# Fitting a minibinder to a But2 C-terminal domain

A surface made of strands and loops presents greasy side chains next to exposed backbone groups. A binder has to cover the first while compensating the second for the water they lose. The target here is the ubiquitin 3 binding protein But2 C-terminal domain-containing protein from Hypoxylaceae, and the binder is a 93-residue, three-helix minibinder.

Target sequence: MRFTPLTTTTLLAAAAAATQAATTACFEQAPSALGFPINFDITPTRPNAISFLVGAEHTGPCTLVAKFPAGYPITSTGSDLVNVTALDGPAQGALVGALRFRADGTTTVINSFVCADVMAYELAIAQGEGEVRFSEIQGAGLFMEVGDCF

Starting binder: QLFDYRREYTDEEYELFDVQVYFRNGLISPEEFRRYVRENADLIRQLRRDAQEYRRFFARELATFTPFQRRIFEQQIENQREFFRTLERYLNQ

All structures and shifts in binding described here are predictions, not measurements. Each variant is built on and compared with the baseline, the best design so far. Changed residues belong to the binder, and their contact partners to the target.

## 1. Arg6His + Asn79Leu

Arg6, in the N-terminal loop, touches target Leu53 and forms a salt bridge with Asp117. Asn79, in helix 3, meets Pro37 and Ile38 and hydrogen-bonds to the Asn39 backbone. The modelled interaction gets much weaker, with no reliable placement. Leucine cannot make that hydrogen bond, which may contribute.

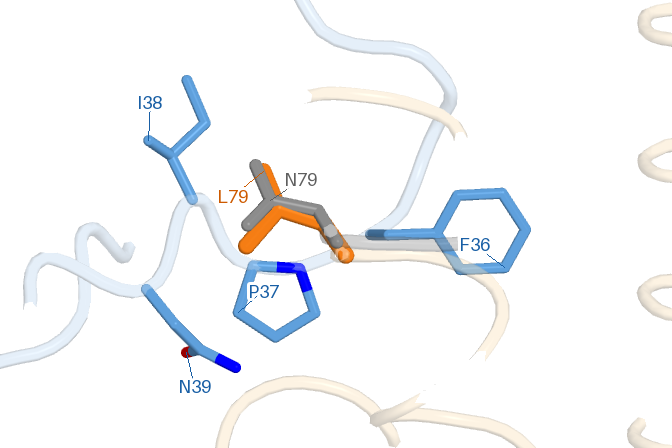
Asn79Leu near target Phe36 to Asn39, with the old side chain gray, the new one orange and target residues blue. Each close-up shows one of several predicted models, with close polar atoms joined by dashes; a bond that most other predictions lack is treated as absent in the text.

## 2. Tyr22Phe + Gln80Leu

Tyr22 in helix 1 rests on target Ile137, and Gln80 in helix 3 on Phe36. Predicted affinity is far lower. Both changes remove polar groups, but the complex is too uncertain to show why that matters.

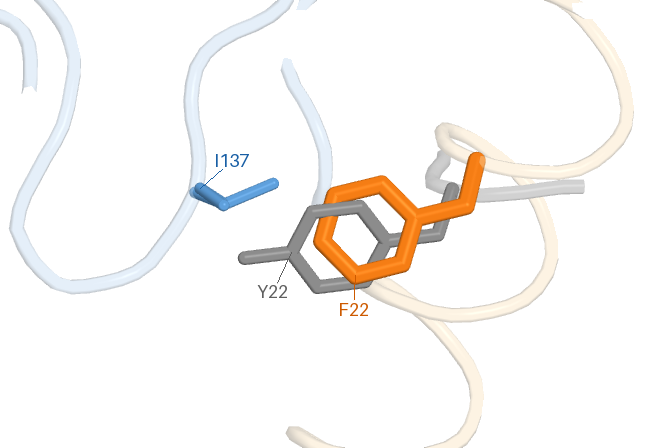
Tyr22Phe beside target Ile137.

## 3. Ala51Thr + Glu82Lys

Ala51 in helix 2 lies against target Phe36, while Glu82 in helix 3 grazes Asn39. The modelled interface deteriorates sharply and loses definition. Branched threonine may crowd Phe36, although the charge reversal could also be responsible.

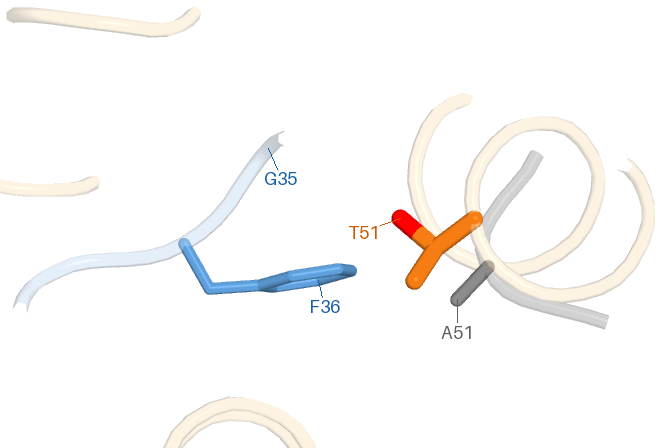
Ala51Thr, overlaid on the baseline pose, near target Gly35 and Phe36.

## 4. Phe3Met + Val21Thr

The binder's loop residue Phe3 covers target Leu53 and Val118, and Val21 in helix 1 contacts Pro37, Ser135 and Ile137. The pair is predicted to diminish binding greatly. No dependable pose emerges; losing a ring and putting a hydroxyl among mostly nonpolar neighbours are both plausible costs.

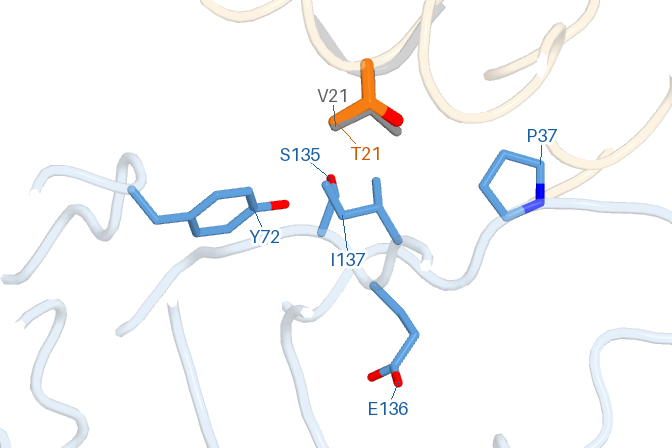
Val21Thr, overlaid on the baseline pose, near target Pro37, Ser135 and Ile137.

## 5. Glu15Gln + Arg24Ile

In helix 1, Glu15 brushes target Gln138, and Arg24 hydrogen-bonds to Asn39 and Ser135. This variant is predicted to be very harmful, and its docking is unresolved. Isoleucine's inability to replace those bonds is a likely factor.

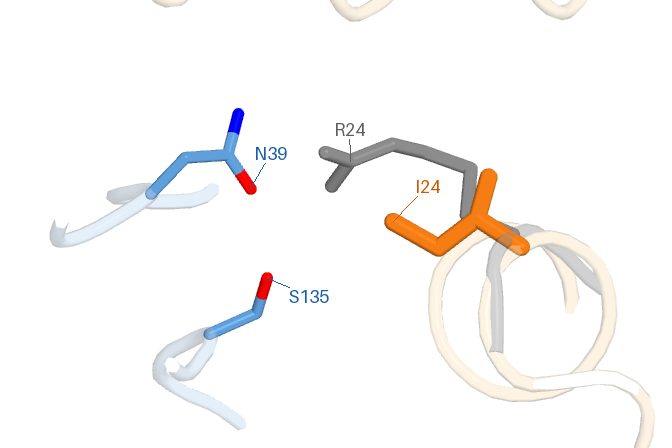
Arg24Ile, overlaid on the baseline pose, near target Asn39 and Ser135.

## 6. Glu15His + Gln20Val

These helix 1 residues only skim the target, Glu15 at Gln138 and Gln20 at Pro37. Predicted affinity is lower, with no trustworthy pose. Such light contacts do not explain the loss.

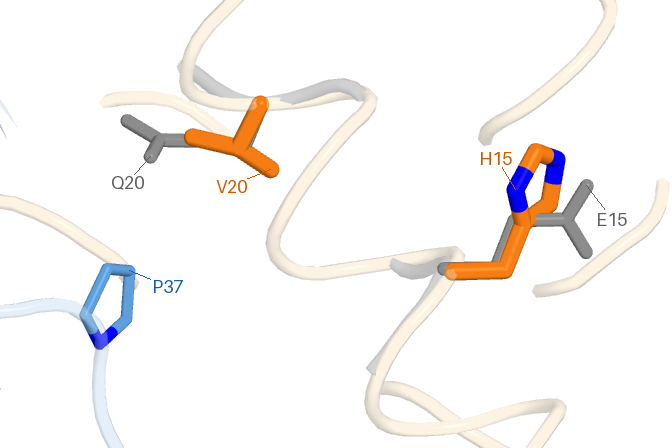
Glu15His + Gln20Val, overlaid on the baseline pose, near target Pro37.

## 7. Arg6Asn + Phe83Tyr

Arg6 pairs with target Asp117, and Phe83 in helix 3 sits against Phe36 and Pro37. The modelled interaction gets weaker and its geometry uncertain. Losing the charge or burying a new hydroxyl could account for this.

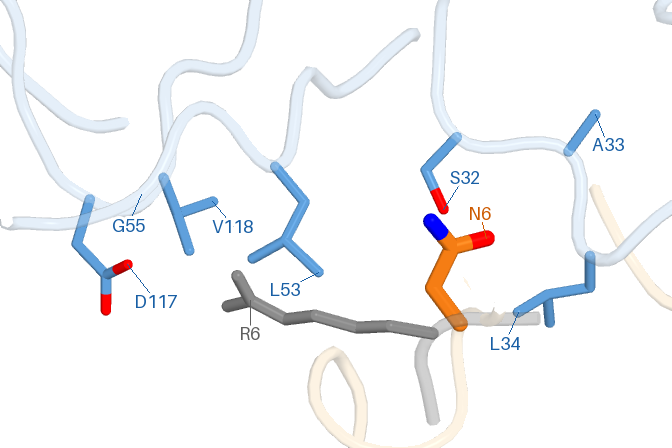
Arg6Asn near target Leu53, Asp117 and Val118.

## 8. Arg6Met + Tyr14Phe

Arg6 reaches target Leu53 and Asp117, while Tyr14 in helix 1 leans on Gln138. The changes are predicted to diminish binding, leaving no clear arrangement. Methionine keeps much of arginine's length without its charge, so the missing salt bridge is again a suspect.

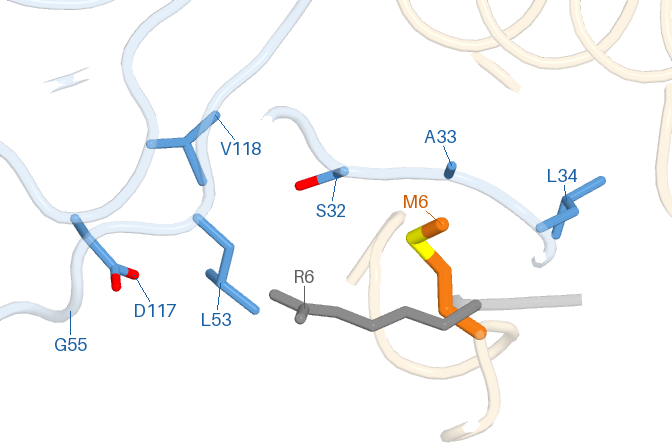
Arg6Met near target Leu53, Asp117 and Val118.

## 9. Phe3Gln + Val21Ala

Binder Phe3 lies on target Leu53 and Val118, and Val21 among Pro37, Ser135 and Ile137. Predicted affinity is much lower. New contacts cannot be assigned, but both changes remove nonpolar surface, probably loosening the packing.

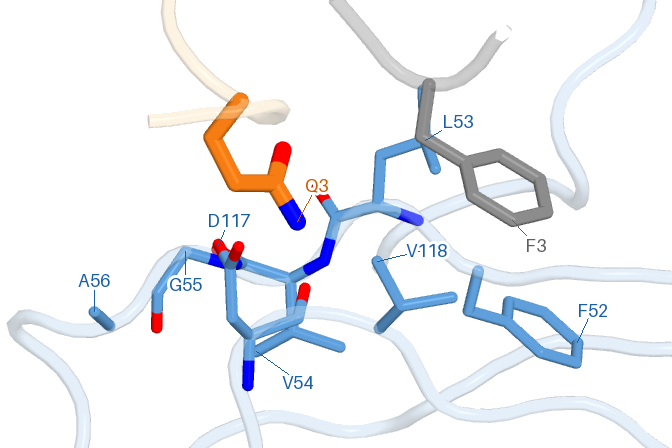
Phe3Gln, overlaid on the baseline pose, near target Leu53 and Val118.

## 10. Gln20Lys + Ala51Ile

Gln20 grazes target Pro37, and Ala51 abuts Phe36. The modelled interface deteriorates badly, with no settled pose. As with threonine, position 51 may lack room for a branched residue, though neither change is tested alone.

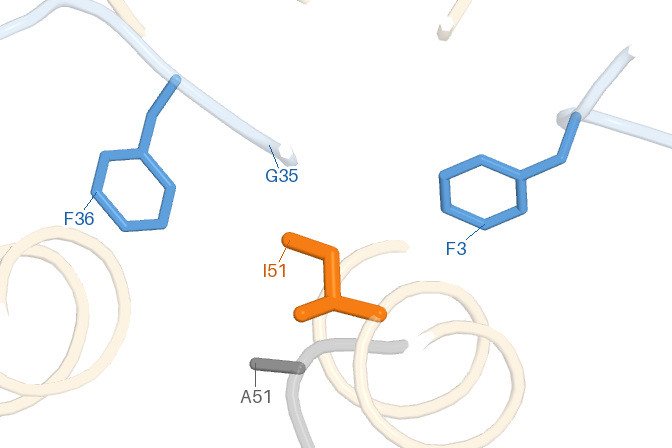
Ala51Ile near target Phe3, Gly35 and Phe36.

## 11. Tyr14Leu + Asn79Leu

Tyr14 contacts target Gln138, and Asn79 bonds to the Asn39 backbone. The modelled interaction becomes far weaker, and the binder cannot be placed reliably. A second large loss involving Leu79 suggests, without proving, that the amide matters.

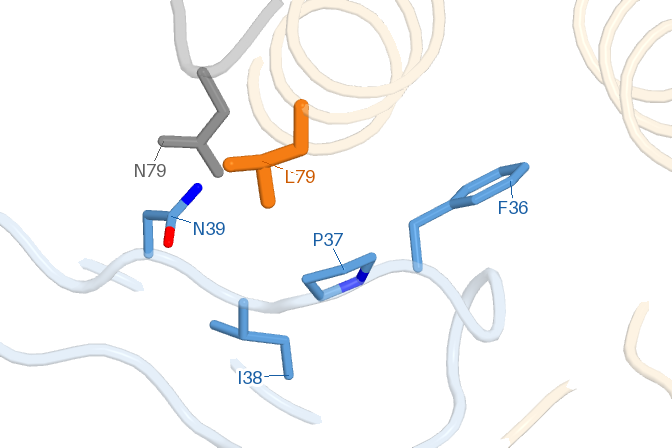
Asn79Leu beside target Pro37, Ile38 and Asn39.

## 12. Arg71Trp + Gln76Asn

In helix 3, Arg71 touches target Ala49 and forms a salt bridge with Glu122. Gln76 rests on Leu34 and hydrogen-bonds to the Ser32 and Leu34 backbone. The pair is predicted to boost binding greatly, and this variant becomes the baseline.

Trp71 lightly touches target Ser32, Ala33, Ala49 and Ser51, and Asn76 just reaches Ala33. The binder shifts: its Tyr22 gains target Tyr72 and Pro73 and its Phe68 gains Val118, while its N-terminal loop loses contacts. The benefit may come from this repositioning, since the new side chains touch so little.

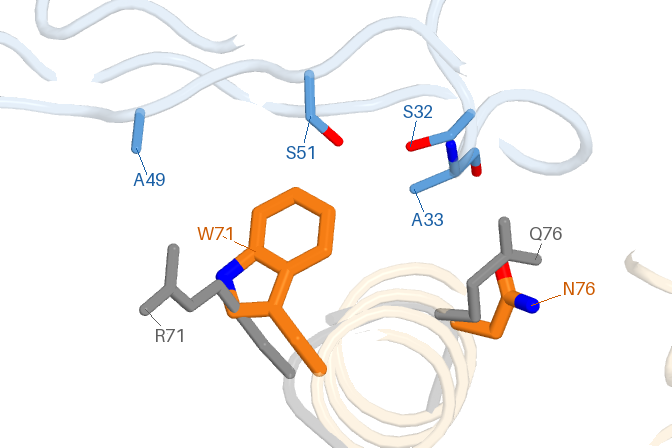
Arg71Trp + Gln76Asn near target Ser32, Ala33, Ala49 and Ser51, with the old binder overlaid on the new pose.

## 13. Asp4Tyr + Glu15Val

Neither Asp4 in the loop nor Glu15 in helix 1 has a steady target partner now. Predicted affinity is far lower, and the pose is unresolved. Contacts offer no explanation; the acids may help the binder hold its shape.

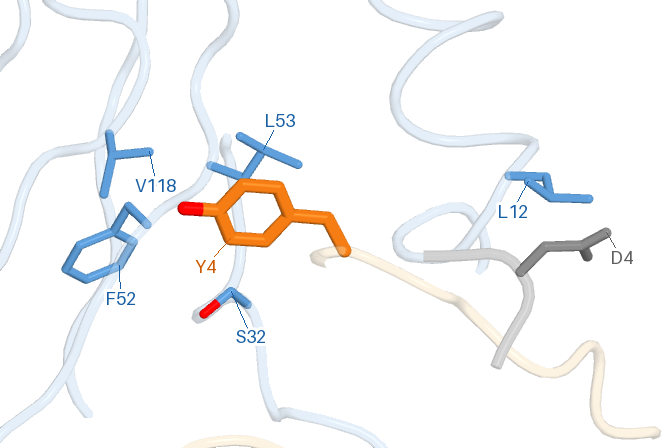
Asp4Tyr, overlaid on the baseline pose, near target Leu12, Ser32 and Leu53.

## 14. Tyr5Pro + Asp18Leu

Loop residue Tyr5 has no lasting target contact, while Asp18 in helix 1 lies against Ile137. The modelled interface improves greatly, and both changes join the baseline.

Pro5 meets target Ala30, and Leu18 nestles against Tyr72 and Ile137. In the shifted pose, binder Arg6 hydrogen-bonds to target Gln29, the Arg7 backbone to Gln138, and Tyr9 to the Gly35 backbone. Binder Phe3 leaves Leu53, and Tyr14 leaves Gln138. Leucine probably suits this greasy patch better than a carboxylate, and proline may stiffen the loop, but their contributions cannot be separated.

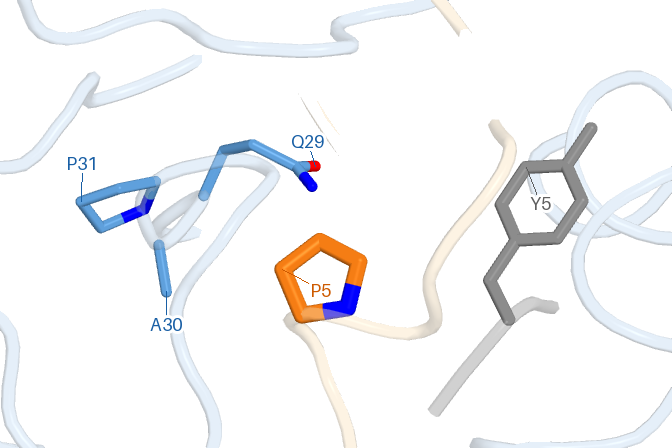
Tyr5Pro near target Gln29, Ala30 and Pro31, with the old binder overlaid on the new pose.

## 15. Phe3His + Tyr22Val

Binder Phe3 now touches the target's own Phe3 and Leu11, and Tyr22 rests on Pro73. The pair is predicted to be harmless but no help, so the baseline stays. As the pose moves, His3 finds target Phe36, Val22 has no steady partner, and Trp71 leaves Ala49. Neither original ring appears essential here.

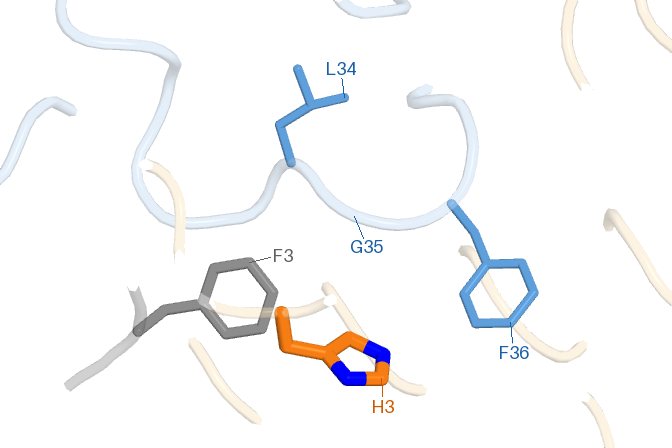
Phe3His near target Leu34, Gly35 and Phe36, with the old binder overlaid on the new pose.

## 16. Asp4Asn + Leu18Arg

Asp4 brushes target Leu11, and Leu18 covers Tyr72 and Ile137. The modelled interaction gets weaker. Asn4 has no steady contact, Arg18 keeps only Ile137, and the binder shifts, losing the hydrogen bonds from Arg7 to target Gln138 and Tyr9 to Gly35. Like aspartate, arginine may be too polar for this patch.

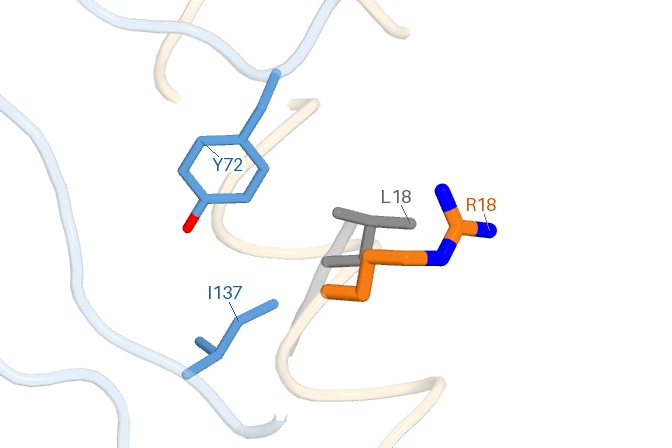
Leu18Arg beside target Tyr72 and Ile137.

## 17. Tyr54Phe + Asn79Tyr

Tyr54 in helix 2 skims target Leu11. Asn79 now bonds to the Ala33 backbone while touching Pro37 and Ile38. Predicted affinity is lower. Phe54 settles on target Leu34, and Tyr79 contacts Ala33 and Ile38 without the hydrogen bond. In the altered pose, binder Asn76 bonds to the Ala33 backbone and Glu82 to Asn39, apparently without making up the loss.

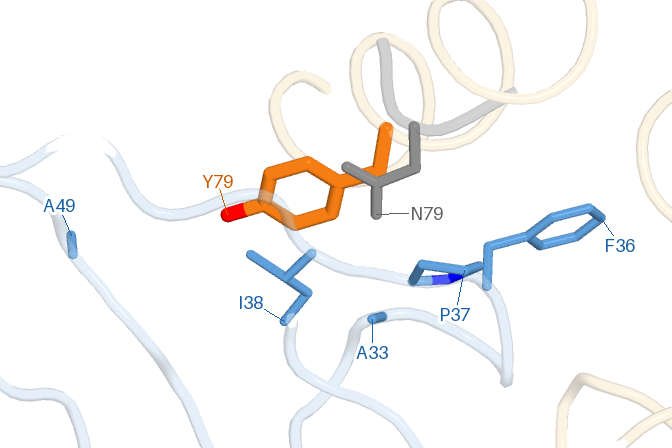
Asn79Tyr near target Ala33, Pro37 and Ile38.

## What the target wants

The best design is variant 14, carrying Tyr5Pro + Asp18Leu + Arg71Trp + Gln76Asn. Its predicted affinity is far higher than that of the start, and its interface is modelled with confidence.

Final binder: QLFDPRREYTDEEYELFLVQVYFRNGLISPEEFRRYVRENADLIRQLRRDAQEYRRFFARELATFTPFQRWIFEQNIENQREFFRTLERYLNQ

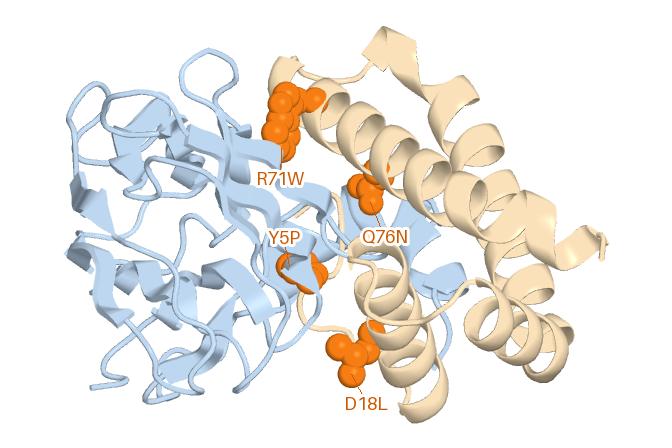
The final complex, with the target pale blue, the binder pale orange and changed side chains as orange spheres.

The predictions favor nonpolar cover for target Phe36 and Pro37. Binder Phe17 and Phe83 touch both, while Leu47, Phe84 and a small Ala51 surround Phe36. Nearby, aliphatic Leu18 and Val21 suit the patch around target Tyr72 and Ile137. On helix 3, Phe68 and Trp71 cover the target strand from Ala49 to Leu53, with Asn76 against Ala33.

They also favor polar anchors: binder Asn79 to the target backbone, Arg24 to Asn39, and a Pro5-containing loop bonding to Gln29, Gly35 and Gln138. Binder positions 3 and 22 look tolerant in the final pose. Because every change comes paired, single-position advice is inference, but the predictions argue against charge at 18, smaller or more polar residues at 21, branching at 51, and hydrophobic or aromatic replacements for the anchors at 24 and 79.